# Mutating a two-helix minibinder against HoxL

The starting design is a 69-residue minibinder that lays two helices against HoxL, a hydrogenase expression/formation protein from Cupriavidus necator. All structures and outcomes described here are computed, not measured.

HoxL sequence: MCIGIPMQVMAIEPGYAVCAGRGERRRVSSALVGDCQQGDWLLVFLDSARERIDALRAHEIDATLDMLQAALLGLDASEAQPRFELPSAMAREDLAVLSNSRDSSSY

Starting binder: SKETHEAYAKKNDYYLRKLAALAQEYKNVFRSKPSKGKKKRLKKLQREMRKTIKEFQKMQNEMTPLFFQ

Backbone model:
Amino acid sequence: MCIGIPMQVMAIEPGYAVCAGRGERRRVSSALVGDCQQGDWLLVFLDSARERIDALRAHEIDATLDMLQAALLGLDASEAQPRFELPSAMAREDLAVLSNSRDSSSY
Amino acid sequence: SKETHEAYAKKNDYYLRKLAALAQEYKNVFRSKPSKGKKKRLKKLQREMRKTIKEFQKMQNEMTPLFFQ
């Protein structure tokens, strides 16, 4: 979706943060949000961090994105069953629907 | 630029909350018992989601240049 996604800072470089979120890793410009630290959550749009958010807000946004993706596909957003046995066999469409499940399972 | 960041955060929160409400309503209707008009209601909610997403994308595009002033 082209509306921005929550990503977590994994590493810091001058002017950039290497971030992970929704099954992606990106090198994201930190120019607009300033100093970042490993573990920070950012809202990322077009490889630029636009906002710093806390973990609770990041999880809320992820849940919303999952429900929107399911609704637009005509699926039940609360369906929790894995669709694959191995990660490498997963289709891109299925990956987009399930991209949030790996990080949220620890809650 | 502080004012721009605050305006962006407020608008971003507005659209995300609106999308969350629409998605929750879709889920509630989807799980409800079969009824006259259920399919029509679900399609209306999908249209509202798509419309809201387009408005959100437009806001993102409009605000982007303001960050670089």

Helix 1 of the binder rests Leu16, Leu19, Ala20, Ala23 and Tyr26 along a largely nonpolar helical surface of HoxL, from Ile61 to Ala71. Binder Asp13 and Arg31 form salt bridges on either side. From helix 2, Met49 meets the same surface, while Phe56, Gln57 and Gln60 lie against HoxL's N-terminal loop.

## 1. Arginine 31 to lysine, phenylalanine 68 to serine

Predicted affinity is essentially unchanged. In helix 1, Arg31 forms a salt bridge with HoxL Asp76 and a hydrogen bond with Ser78, whereas lysine finds no lasting partner. Near the binder's C-terminus, serine gives up Phe68's glancing contact with HoxL Leu32. These peripheral interactions appear dispensable, and the starting design is kept.

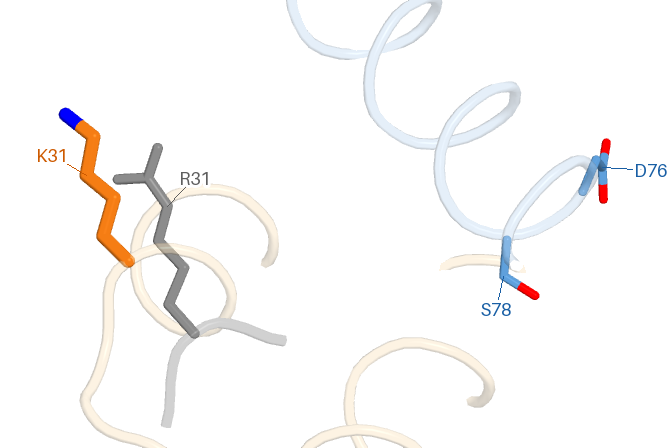
Arginine 31 to lysine near HoxL Asp76 and Ser78, with the old side chain gray, the new one orange and target residues blue. Only one of the repeated predictions is pictured each time, with dashes for its possible hydrogen bonds; the text goes by what most predictions agree on, which may be fewer bonds.

## 2. Tyrosine 26 to phenylalanine, threonine 64 to aspartate

This pair is predicted to destabilize the complex and is dropped. Lacking the hydroxyl, binder Phe26 still meets HoxL Ala71 and also reaches Leu75, Pro82 and Phe84. In helix 2, Asp64 replaces threonine's hydrogen bond to HoxL Arg50 with a salt bridge. However, the binder shifts, and its Tyr8, Ala20 and Phe30 lose contacts, which may outweigh the local gains.

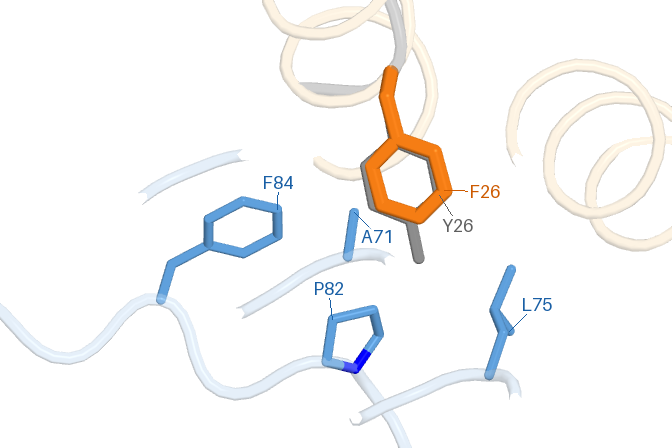
Tyrosine 26 to phenylalanine beside HoxL Ala71, Leu75, Pro82 and Phe84, with the old binder superimposed on the new pose.

## 3. Leucine 16 to tryptophan, glutamine 24 to methionine

Predicted affinity rises, making this variant the best design so far. Both mutations lie in helix 1. Where Leu16 touches only HoxL Ile61, the broad tryptophan ring spans Ile3, Ile61, Thr64 and Leu65. Binder Met24 settles against HoxL Met67, which glutamine only grazes. Greater burial of nonpolar surface is a likely explanation, though this variant cannot separate the two contributions.

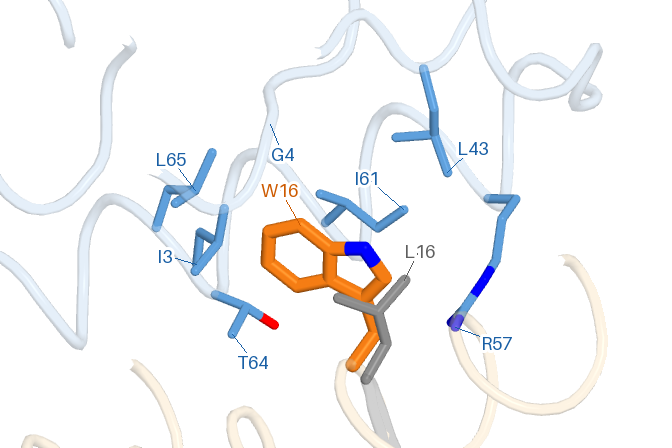
Leucine 16 to tryptophan among HoxL residues including Ile3, Ile61, Thr64 and Leu65.

## 4. Tyrosine 8 to phenylalanine, glutamine 57 to tyrosine

By the score, this variant is level with the best design so far, and it is not kept. Binder residue 8 leans on HoxL Arg50 with or without its hydroxyl. In helix 2, Tyr57 loses glutamine's hydrogen bond to the backbone of HoxL Cys2 but adds packing against Phe45, plausibly an even trade.

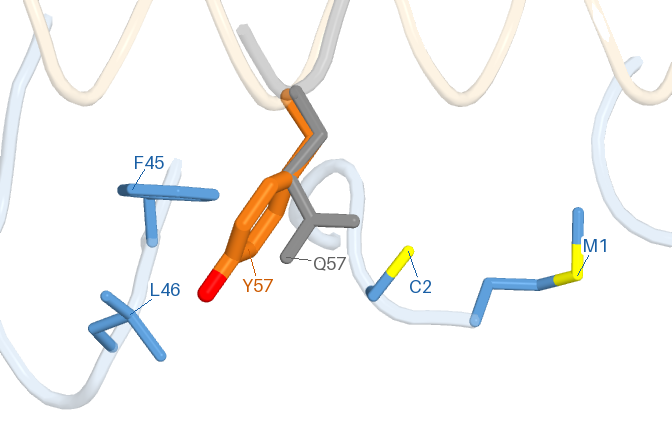
Glutamine 57 to tyrosine near HoxL Met1, Cys2, Phe45 and Leu46.

## 5. Glutamine 57 to proline, threonine 64 to glutamate

Together, these mutations are predicted to impair binding, so neither is retained. Binder Pro57 touches HoxL Phe45 instead of Cys2, and binder Gln60 loses its hydrogen bond to HoxL Ile3. Proline lacks a backbone amide hydrogen and may distort helix 2. Binder Glu64 forms a salt bridge with HoxL Arg50, but as in variant 2, that does not guarantee a better design.

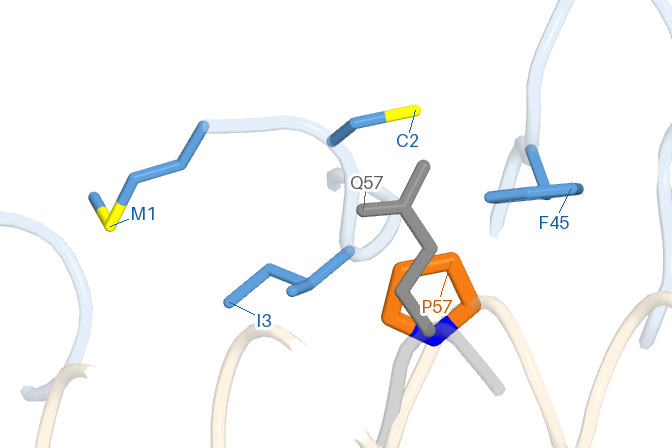
Glutamine 57 to proline near HoxL Met1, Cys2, Ile3 and Phe45.

## 6. Glutamine 46 to phenylalanine

Predicted affinity falls, and glutamine stays. From helix 2, Gln46 hydrogen-bonds to the backbone of HoxL Ala71. Phenylalanine lies against HoxL Leu72 and Leu75 but cannot make that bond, and binder Phe30 loses its hold on HoxL Leu75 and Asp76. The ring probably sacrifices a useful polar anchor while disturbing nearby packing.

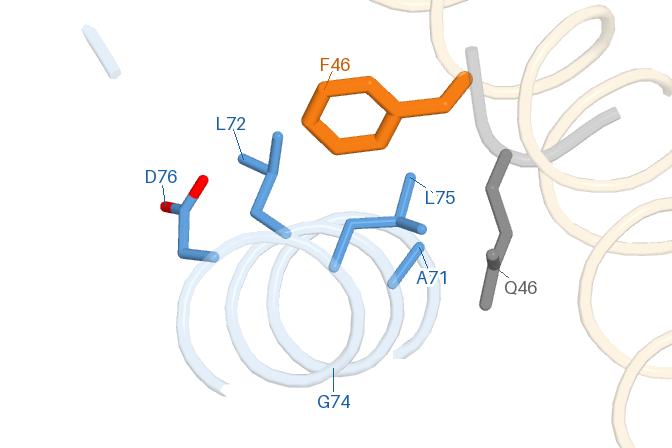
Glutamine 46 to phenylalanine beside HoxL Ala71, Leu72, Gly74, Leu75 and Asp76.

## 7. Glutamine 60 to leucine

This mutation has little effect on predicted binding and is left out. In helix 2, Gln60 hydrogen-bonds to the backbone of HoxL Ile3 and touches Phe45, while leucine makes nonpolar contact with both. Here, unlike at position 46, packing seems able to compensate for a lost hydrogen bond.

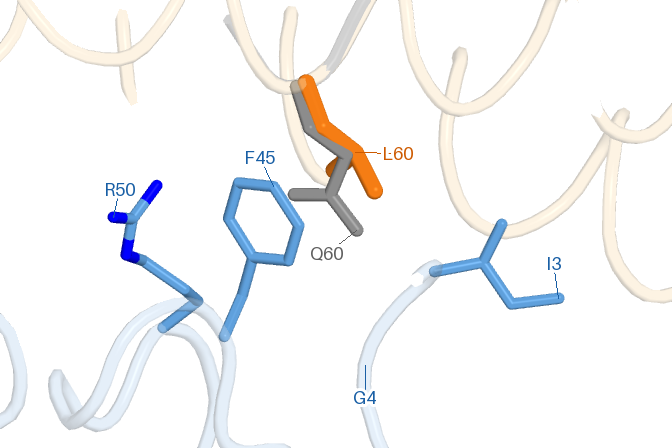
Glutamine 60 to leucine near HoxL Ile3, Gly4, Phe45 and Arg50.

## 8. Alanine 9 to isoleucine

Isoleucine is predicted to stabilize the complex and joins the best design so far. Ala9, in helix 1, scarcely reaches HoxL Glu51, but the larger side chain rests against it. Even glutamate has methylene groups to pack against, so the gain may come from filling a gap. Nearby, binder Asn12 loses its hydrogen bond to HoxL Glu51, binder His5 moves its hydrogen bond from the backbone of HoxL Leu32 to that of Arg50, and binder Trp16 reaches HoxL Leu43.

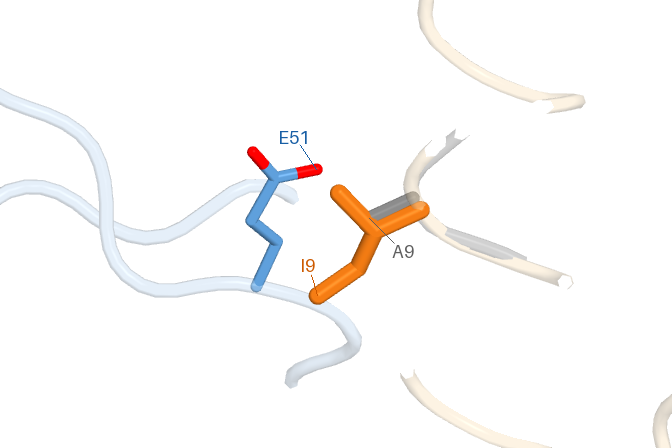
Alanine 9 to isoleucine beside HoxL Glu51.

## 9. Isoleucine 53 to leucine, phenylalanine 67 to leucine

Predicted affinity holds steady, and these helix 2 mutations are set aside. Ile53 only brushes HoxL Ile3 and Leu72, whereas leucine engages Ile3, Val97 and Leu98. Binder Leu67 preserves the ring's contacts with HoxL Leu32 and Arg50. The contacts do not make clear why the added packing brings no benefit.

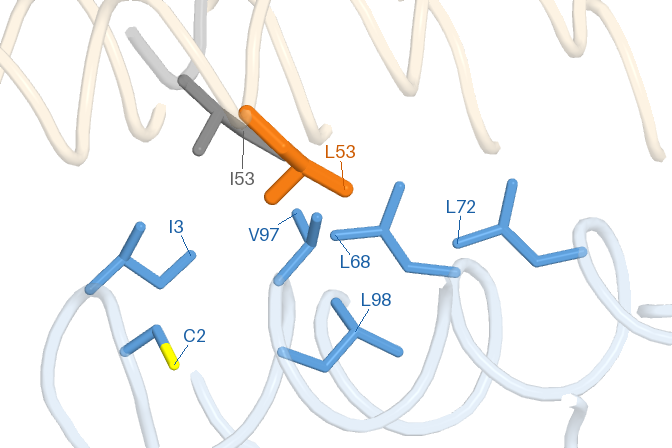
Isoleucine 53 to leucine among HoxL residues including Ile3, Leu72, Val97 and Leu98.

## 10. Aspartate 13 to serine, methionine 24 to glutamine

The variant is neither superior nor inferior by the score, so the best design so far stands. Binder Ser13 gives up the salt bridge to HoxL Arg57, and Gln24 loses most of the contact with HoxL Met67. Neither interaction looks essential. This hints that Trp16 supplies most of the gain in variant 3, although the accompanying serine leaves that uncertain.

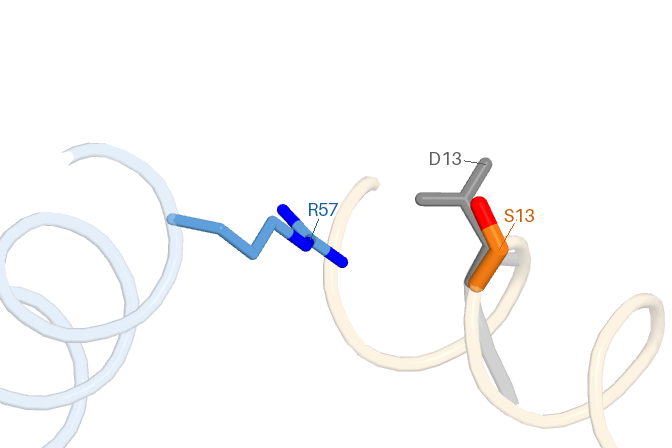
Aspartate 13 to serine beside HoxL Arg57.

## 11. Arginine 31 to tyrosine, glutamine 46 to tyrosine

This variant is slightly inferior by the score and is not adopted. The binder repositions, and residue 31 exchanges its salt bridge with HoxL Asp76 for packing around Pro82 to Phe84, Ser101 and Asp103, plus hydrogen bonds to the target backbone. Binder Tyr46 touches HoxL Leu72 but loses the bond to Ala71, while binder Met49 and Arg50 both leave that leucine. These losses may offset the new patch.

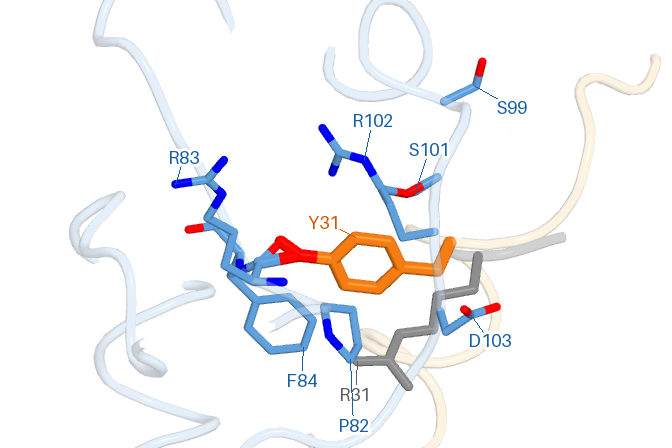
Arginine 31 to tyrosine near HoxL Pro82, Arg83, Phe84, Ser101 and Asp103, with the old binder superimposed on the new pose.

## 12. Arginine 31 to tyrosine

On its own, this mutation leaves predicted affinity about the same, and arginine stays. Binder Tyr31 now has no persistent contact with HoxL, again suggesting that the salt bridge is optional. The slight decline in variant 11 therefore probably reflects Tyr46, alone or in combination, consistent with variant 6.

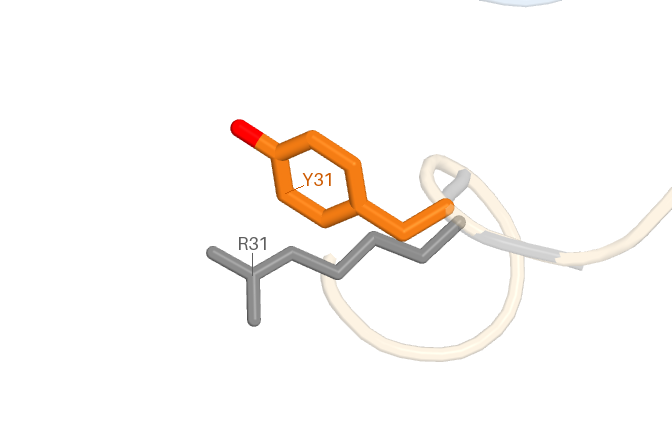
Arginine 31 to tyrosine, with the old binder superimposed on the new pose and no HoxL residue near enough to draw.

## 13. Histidine 5 to tyrosine, isoleucine 53 to methionine

No appreciable change in binding is predicted, and neither mutation is carried forward. Early in helix 1, Tyr5 keeps histidine's contact with HoxL Leu32 and its hydrogen bond to the Arg50 backbone, and adds packing on that arginine. The flexible binder Met53 reaches HoxL Met1, Ile3 and Leu72. As in variant 9, more contact at position 53 comes without a net gain.

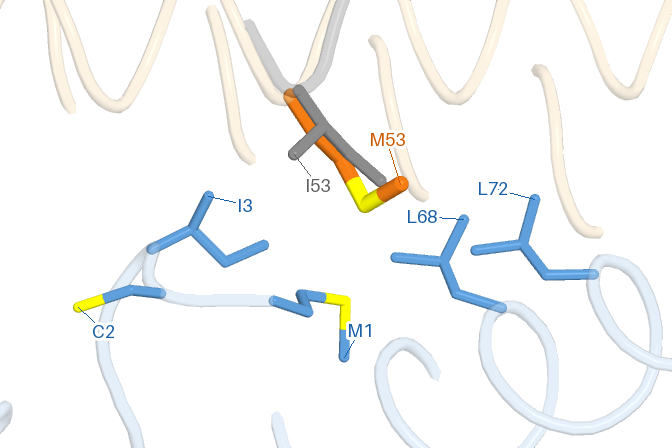
Isoleucine 53 to methionine near HoxL Met1, Cys2, Ile3, Leu68 and Leu72.

## 14. Asparagine 12 to serine, phenylalanine 67 to leucine

Predicted affinity rises slightly, and both mutations are kept. Binder Asn12 only skims HoxL Leu43 and Glu51, while the shorter serine restores the hydrogen bond to Glu51 lost in variant 8. Binder Leu67 keeps contact with HoxL Leu32 but not Arg50, and binder Phe68 also settles on Leu32. Since Leu67 appears in the neutral variant 9, serine is the likelier contributor, but neither is tested alone.

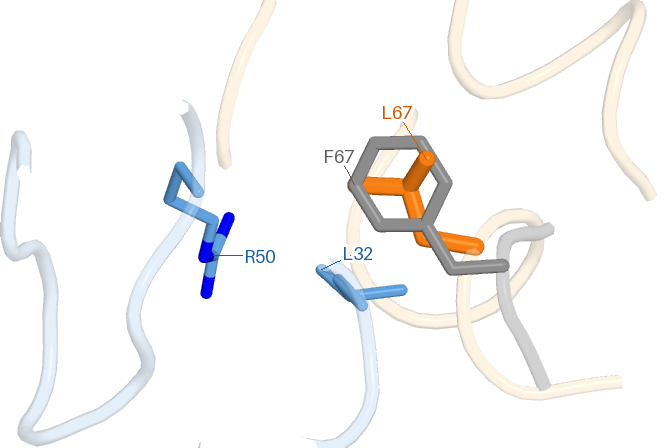
Phenylalanine 67 to leucine beside HoxL Leu32 and Arg50.

## What HoxL wants from a binder

Variant 14 is the best design overall and far superior to the start by the score. It carries Ile9, Ser12, Trp16, Met24 and Leu67, and its interface is modelled with confidence.

Final binder: SKETHEAYIKKSDYYWRKLAALAMEYKNVFRSKPSKGKKKRLKKLQREMRKTIKEFQKMQNEMTPLLFQ

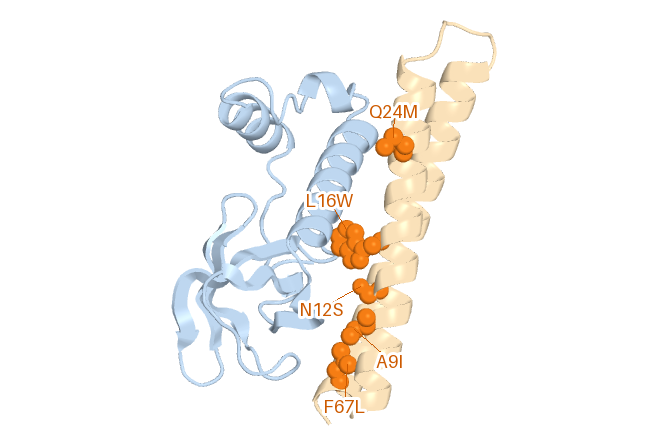
The final complex, with HoxL pale blue, the binder pale orange and side chains that differ from the start as orange spheres.

The predictions favor a nonpolar binder face against HoxL Ile61 to Leu72, supplied by Leu19, Ala20, Ala23, Tyr26 and Met49, along with tryptophan at 16 and methionine at 24. Of that pair, the large aromatic side chain probably matters more. Opposite HoxL Glu51, they favor isoleucine at binder position 9 and, more tentatively, a small hydrogen-bond donor at 12. Glutamine is preferred at 46, where it can bond to the target backbone.

Binder positions 5, 8, 13, 31, 53, 60, 67 and 68 appear to tolerate the substitutions tried. The predictions argue against aromatic rings at 46 and, on the weaker evidence of paired mutations, against phenylalanine at 26, proline at 57 and acidic side chains at 64.